# Mutations in a nanobody designed against a CBS domain-containing protein

A loop valine, modelled backbone to backbone with the binder, marked the site on the target, a CBS domain-containing protein from the TACK group. Around it lay nonpolar strand residues and several glutamates. The binder was a nanobody (VHH).

Target sequence: MKVEDYMTTEVVIVDEEKSVADIAVIMGRERIGSVIVASGGKPKGIFTERDLLTTFLKEGKSLAVAVKEYASTPLIVAPAGISIYEAAYIMADKHIRRLPLVEEEELVGIITARDLVEAYAK

Starting design: EVQLVESGGGVVQPGGSLRLSCVASRIIYTILRMAWYRQTPGNQRDWLATIRFSGKTDYADSVKGRFTVSRDNAKNTVYLQMNSLRPEDTALYYCRDERNGYWGQGTLVTVSS

Backbone model:
């Protein structure tokens, strides 16, 4: 089973200079848990609701900072042609719950730990 | 619900120009790859051009040099600039989200004297 059959292709990408405050509004309004952070049209990192909670809300830091300062980098990606088992291994090994997927160096989707659970439950 | 809406079609004389727009509405995601197609009655839709989020473009030989695809990521909008139009460019023009498979409803371009 390949990740491309279970991944979401509806991905939100934000510019690295966008403020954490603006991203928090996007996450709440659109009910999404993560955004991909790009520089010059190239995906560079990921910023999640957990990052917002643990870095900003818990520690009381200002949300007026650019997301590039706090996004998880480098972006850990995998080819969209890998199996769901390979994706699960990467997620476990790298301690991540979201794995962006690429074809020819272009982002094509993202697979989550929840997606893997749903695929295995089949 | 995702809606792709084309606009900018119309009637133009041979040698003229038109600029088509494709706006993605009601979406929560970034369109990673958008393409333009066209269709004449009784035929399949023909691919014309593709643009990626990075701005990288590819064109069909039939339109290369005359058509230019571009995008404004802030507006989630893709454009097709059509120059040196010919009667054979008369067709219904569609945009398509290539990664998610969504089609617009089309905008009609008629090139005639």
């Amino acid at each position: 089973m390949k990740v491309e059959d279970y991944m979401t292709t509806e991905v939100v990408i934000v510019d690295e200079e966008k403020s954490v405050a603006d991203i928090a509004v996007i996450m709440g309004r659109e009910r999404i848990g993560s955004v991909i952070v790009a520089s010059g049209g190239k995906p560079k990192g990921i910023f999640t609701e957990r990052d917002l909670l643990t870095t900003f809300l818990k520690e009381g830091k200002s949300l007026a900072v650019a997301v590039k300062e706090y996004a998880s980098t480098p972006l850990i990606v995998a080819p969209a042609g890998i199996s769901i088992y390979e994706a699960a291994y990467i997620m476990a090994d790298k301690h991540i719950r979201r794995l962006p997927l690429v074809e020819e160096e272009e982002l094509v989707g993202i697979i989550t730990a929840r997606d893997l659970v749903e695929a295995y439950a089949k | 619900e995702v809606q792709l809406v084309e606009s900018g079609g119309g009637v133009v004389q041979p040698g003229g120009s038109l600029r088509l727009s494709c706006v993605a509405s009601r979406i929560i995601y970034t369109i990673l790859r958008m393409a333009w197609y066209r269709q004449t009655p009784g035929n399949q839709r023909d691919w014309l051009a593709t643009i990626r989020f990075s701005g990288k473009t590819d064109y069909a030989d039939s339109v290369k040099g005359r058509f230019t695809v571009s995008r404004d990521n802030a507006k989630n909008t893709v454009y097709l600039q059509m120059n040196s139009l010919r009667p054979e460019d008369t067709a219904l023009y569609y945009c398509r989200d290539e990664r998610n498979g969504y089609w617009g409803q089309g905008t009609l371009v008629t090139v005639s004297s």

All structures and binding outcomes were computed, not measured. Numbering is sequential along each chain, and residues belong to the binder unless assigned to the target. Each step modified the best design so far, called the reference.

## Step 1: T30F

With T30F present, the binder's predicted hold on the target loosened. In CDR1, T30 had paired its backbone with target V11, hydrogen-bonded through its side chain to the backbone of target V11 and I13, and rested against the latter. Phenylalanine lacks the hydroxyl and may have been too bulky. The variant had no reliable pose and was discarded.

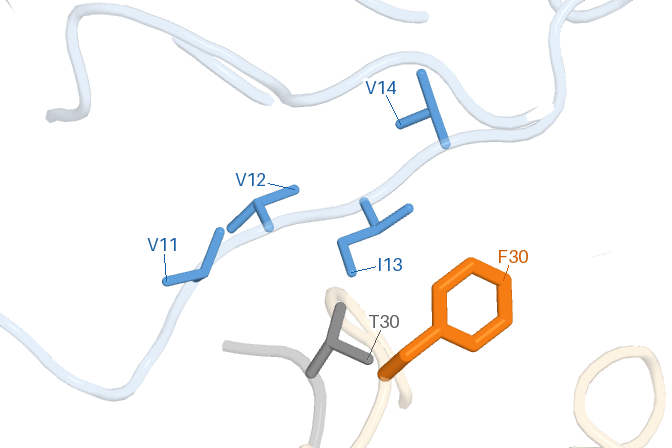
T30F beside target V11, V12, I13 and V14, with the old side chain gray, the new one orange and target residues blue. These views use one predicted model apiece and draw its polar contacts as dashes; the text follows the consensus of the predictions, so the two can differ.

## Step 2: Y29W/N100D

For Y29W/N100D, the computed consequence was weaker binding. Y29 had lain against target E10 and V11, while N100 in CDR3 hydrogen-bonded to target T9. The variant could not be placed confidently and was dropped. Either the larger ring or a new negative charge near target E10 could have been responsible.

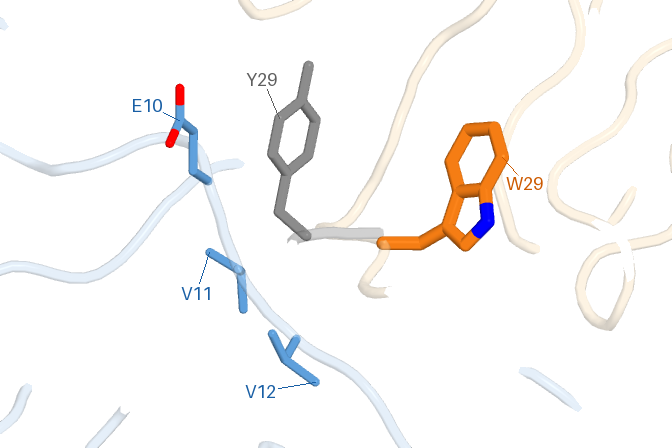
Y29W laid onto the earlier pose, with target E10, V11 and V12.

## Step 3: Y29F/T30V

The Y29F/T30V variant was predicted to bind less well, and the reference stood. Both mutations removed a hydroxyl beside the target's E10–I13 segment while roughly preserving shape. No dependable pose emerged, which suggested a role for polar groups without identifying which mattered.

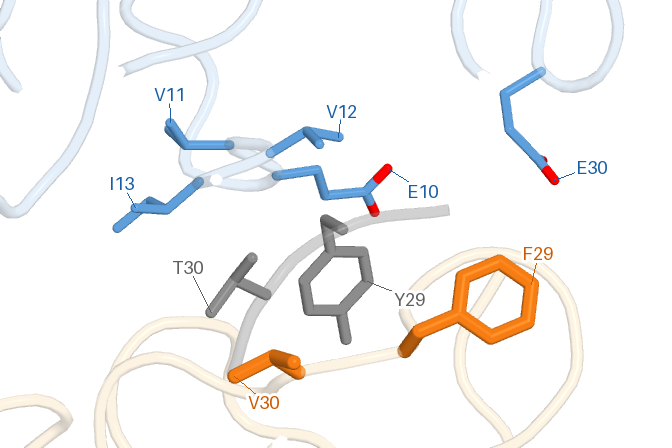
Y29F/T30V laid onto the earlier pose, with target E10 to I13 and E30.

## Step 4: T30V

Of the reference and the T30V variant, the better predicted binder was the reference. Valine resembles threonine in shape but cannot make its side-chain hydrogen bonds to the target backbone, and the pose became uncertain. Together with T30F, this implicated the missing hydroxyl more than size.

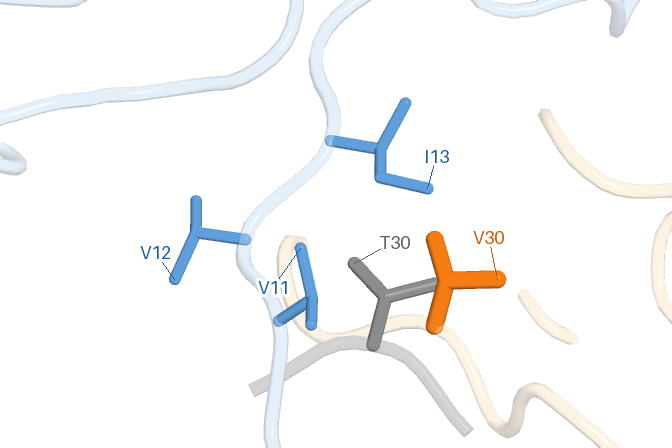
T30V with target V11, V12 and I13.

## Step 5: Y29E

The Y29E mutation hurt predicted binding and was not kept. It replaced the aromatic ring lying against target E10 and V11 with a carboxylate. Lost packing and repulsion from the target glutamate were plausible causes, although no reliable pose was available to show this.

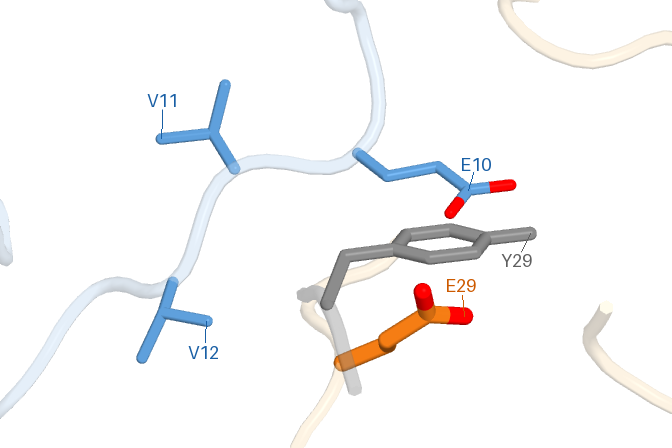
Y29E with target E10, V11 and V12.

## Step 6: Y29W/L32M

When Y29W/L32M was introduced, the reference remained the better predicted binder. L32 in CDR1 had made nonpolar contact with target V108, but neither new side chain could be located confidently. Y29W was shared with step 2 and therefore suspect, yet the more flexible methionine could also have contributed.

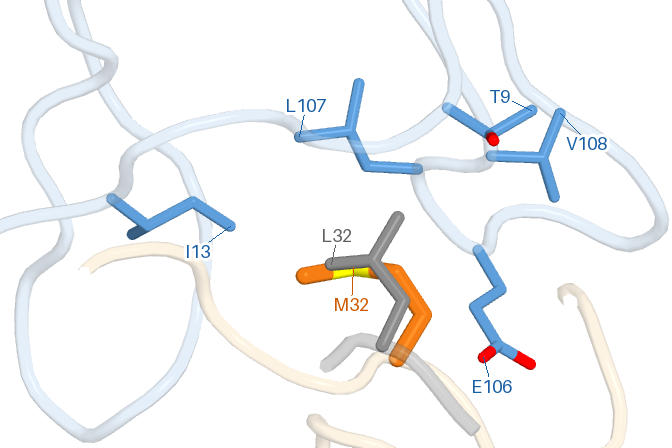
L32M with target T9, I13, L107 and V108.

## Step 7: I28T

With I28T present, the modelled hold weakened, so isoleucine was retained. I28 in CDR1 had leaned on target E30, in a helix. The smaller, more polar threonine probably offered less surface to that glutamate's aliphatic stem, though the variant's placement was uncertain.

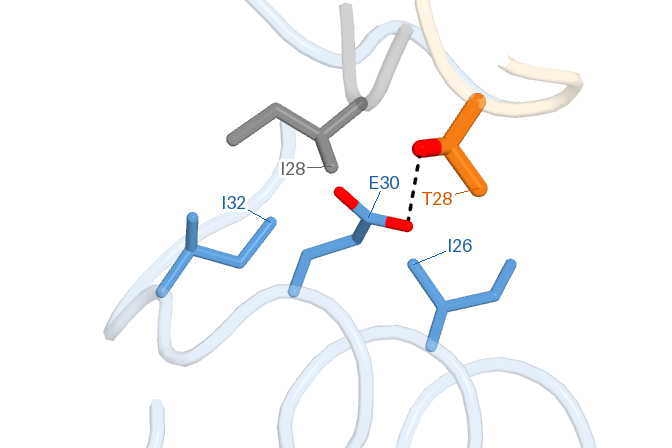
I28T with target I26, E30 and I32.

## Step 8: M34W

For M34W, the computed consequence was improved binding, and the variant became the reference. Neither residue at this CDR1 position touched the target consistently. Elsewhere, L32 gained contact with target L107 and F53 with target A38, while Y102 lost its hydrogen bond to target E10. Tryptophan may have acted indirectly, supporting the loops from within the binder.

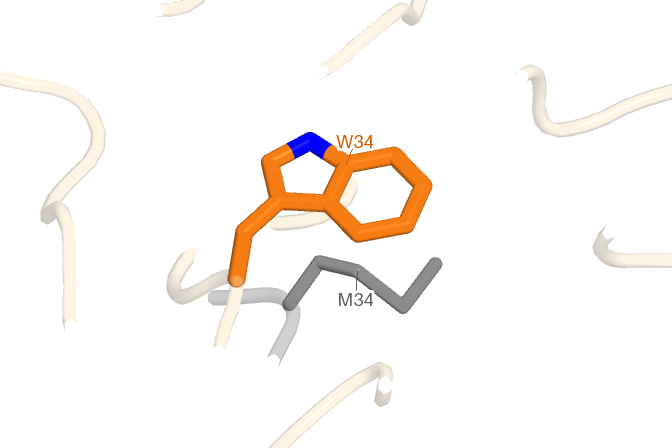
M34W, with no target residue near enough to be drawn.

## Step 9: I28W/L32W

The I28W/L32W variant was predicted to bind far worse and was discarded. I28 had contacted target V12 and E30, and L32 had rested on target L107 and V108. No reliable pose remained. Bulky indoles may have crowded these surfaces, but this step did not separate their effects.

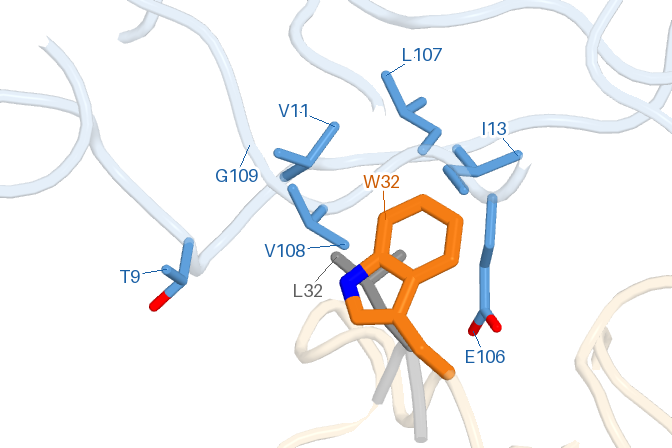
L32W with target V11, I13, L107 and V108.

## Step 10: T57A

Between the reference and the T57A variant, neither was the better predicted binder, and the reference was kept. This CDR2 position made no persistent target contact as threonine or alanine. I28 gained contact with target I26, without evident benefit.

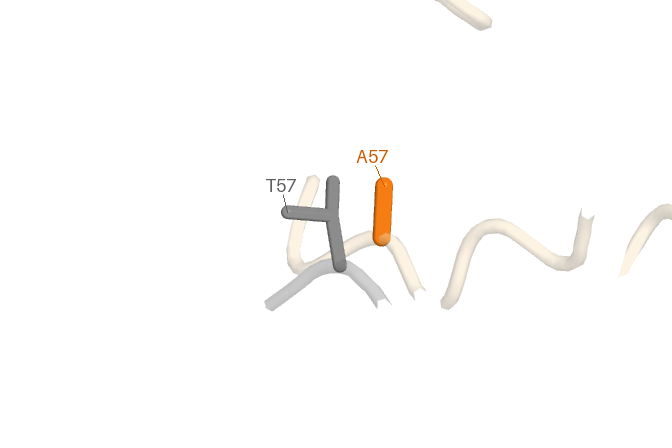
T57A, with no target residue near enough to be drawn.

## Step 11: L32I/K56Y

The L32I/K56Y mutations greatly hurt predicted binding and were dropped. L32 had fitted against target L107 and V108, whereas K56 in CDR2 had no regular partner. Branching closer to the backbone at position 32 may have spoiled the fit, or losing a positive charge may have mattered on this acidic site. The uncertain pose left both possibilities open.

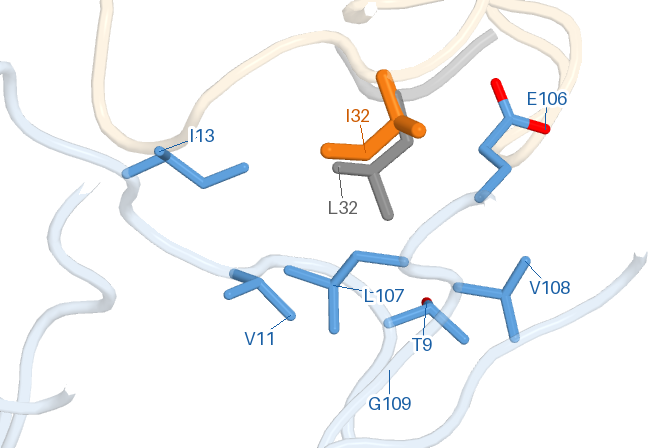
L32I with target V11, I13, L107 and V108.

## Step 12: R99T

When R99T was introduced, the reference was outperformed in predicted binding and replaced. R99 in CDR3 had formed a salt bridge with target E103 and touched target V108, whereas threonine lay against target T9. A compact side chain apparently suited this position well enough to outweigh the lost charge pair.

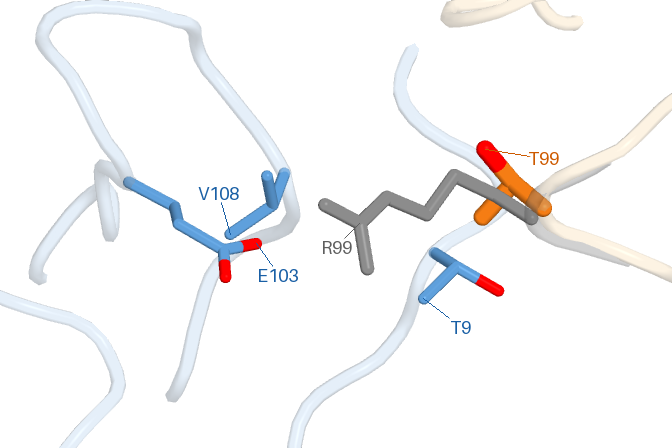
R99T with target T9, E103 and V108.

## Step 13: S54I/K56L

With S54I/K56L present, the predicted hold loosened sharply, and the M34W/R99T reference stood. S54 in CDR2 had hydrogen-bonded to target E106 through backbone and side chain, while K56 grazed target E104 and E106. The variant lacked a dependable pose. Hydrophobic side chains probably suited these carboxylates poorly, although neither mutation was tested alone.

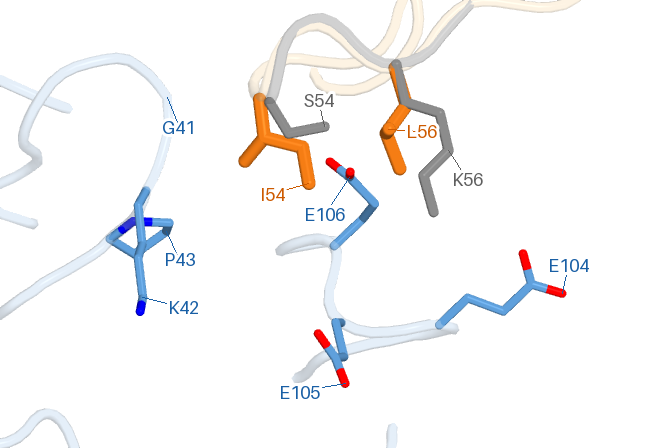
S54I/K56L laid onto the earlier pose, with target G41 to P43 and E104 to E106.

## Step 14: I31V

For I31V, computed binding held about level, and the mutation was not adopted. Despite lying in CDR1, neither side chain engaged the target steadily. The hydrogen bond from Y102 to target E10 returned with no clear advantage.

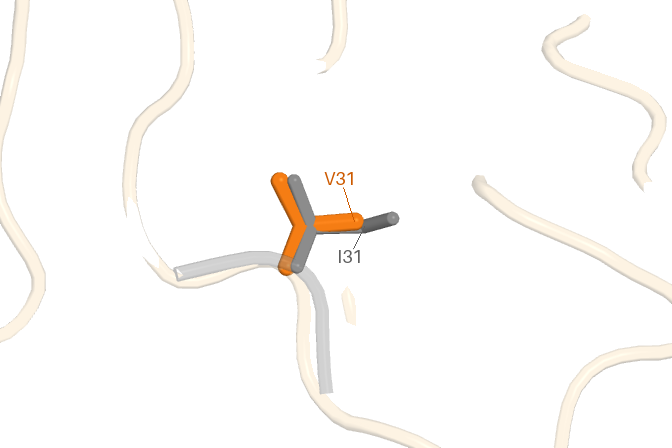
I31V, with no target residue near enough to be drawn.

## Step 15: L32W

The L32W variant was predicted to bind far worse and was rejected. Leucine's contacts with target L107 and V108 gave way to an unresolved pose. Here the mutation was isolated, unlike in step 9, and the result suggested little room for an indole against this strand.

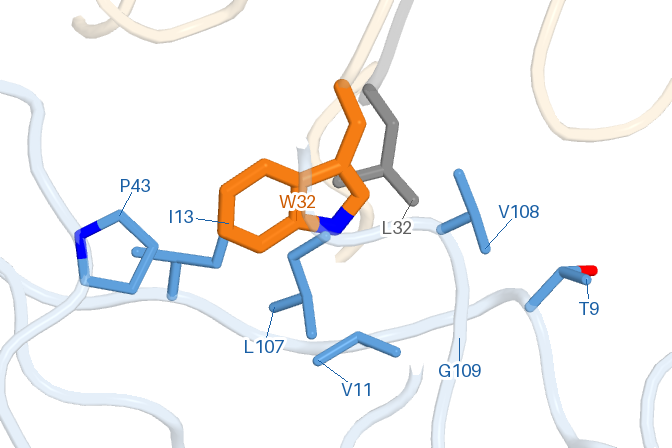
L32W with target I13, P43, L107 and V108.

## Step 16: T57A

Of the M34W/R99T reference and its T57A variant, neither was predicted to bind better. Position 57 again had no lasting target contact before or after mutation, so its hydroxyl appeared dispensable. The reference was unchanged.

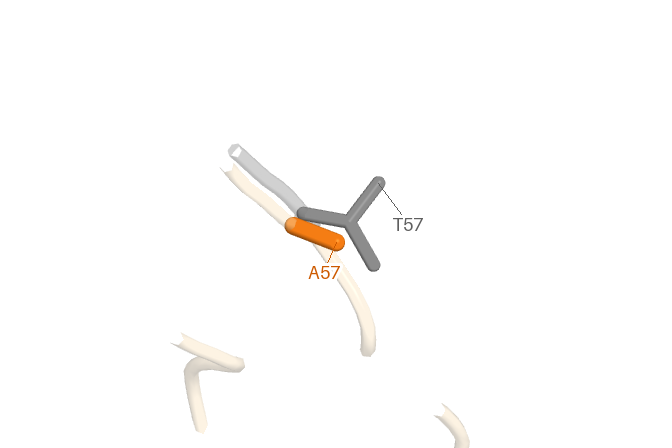
T57A, with no target residue within drawing range.

## Step 17: F53V

The F53V mutation hurt predicted binding and was not kept. The CDR2 phenylalanine had spanned target I13, A38 and G41, of which valine reached only I13. S54 also lost its backbone hydrogen bond to target E106, although K56 gained contact with that residue. The ring probably both covered the patch and positioned the loop.

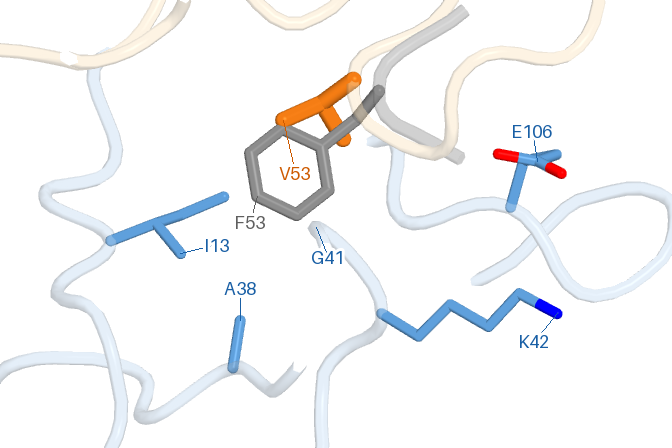
F53V with target I13, A38, G41 and E106.

## Step 18: T57A/T99P

When T57A/T99P was introduced, the reference was surpassed in predicted binding, and both mutations were carried forward. Proline kept the contact with target T9, while position 57 still had no steady partner. F53 gained contact with target P43, and T30 lost its hydrogen bond to the backbone of target I13. Because T57A alone had been neutral, proline was the likelier cause, perhaps by stiffening CDR3, but a joint effect remained possible.

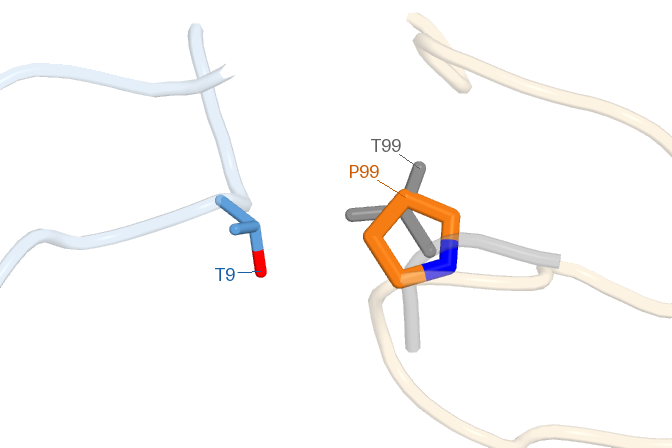
T99P with target T9.

## Step 19: I31V

With I31V present in the new reference, the predicted hold stayed about the same. Neither residue made sustained target contact, so shortening the side chain apparently mattered little. Isoleucine was retained.

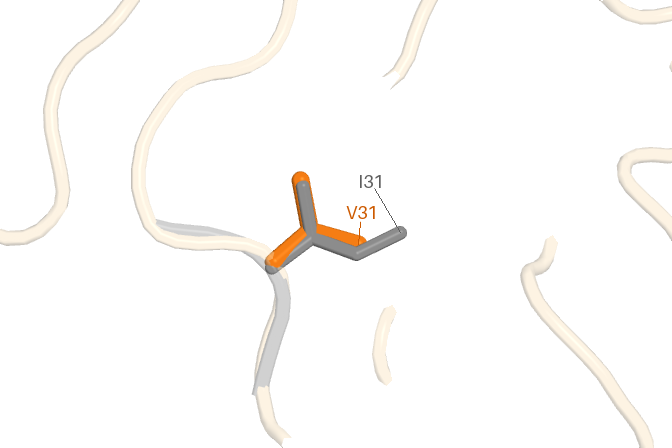
I31V, with no target residue within drawing range.

## The M34W/T57A/R99P design

The best design overall carried M34W/T57A/R99P. It had a confidently modelled interface and was predicted to bind far better than the starting design.

Final sequence: EVQLVESGGGVVQPGGSLRLSCVASRIIYTILRWAWYRQTPGNQRDWLATIRFSGKADYADSVKGRFTVSRDNAKNTVYLQMNSLRPEDTALYYCRDEPNGYWGQGTLVTVSS

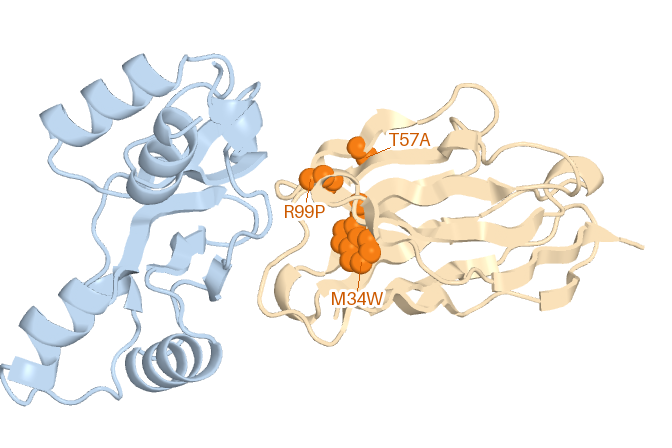
The whole final complex, with the target pale blue, the binder pale orange and side chains that differ from the start as orange spheres.

In CDR1, the predictions favored a nonpolar I28 against target V12, E30 and I32, and tyrosine at 29 over target E10 and V11. They also favored threonine at 30, paired with the backbone of target V11, and leucine at 32 against target L107 and V108. In CDR2, the preferred design spread an aromatic F53 across target I13, A38, G41 and P43. Polar residues met the acidic edge, where R52 and S54 contacted target E106 and K56 formed a salt bridge with target E104. In CDR3, a compact residue at 99 and a hydrogen-bonding N100 engaged target T9. Tryptophan at 34 appeared to help indirectly, while positions 31 and 57 tolerated the smaller residues tried.

The predictions argued against removing the hydroxyl at 30, or placing threonine at 28, glutamate at 29, tryptophan at 32 or valine at 53. They also disfavored making positions 54 and 56 hydrophobic together beside the target's glutamates.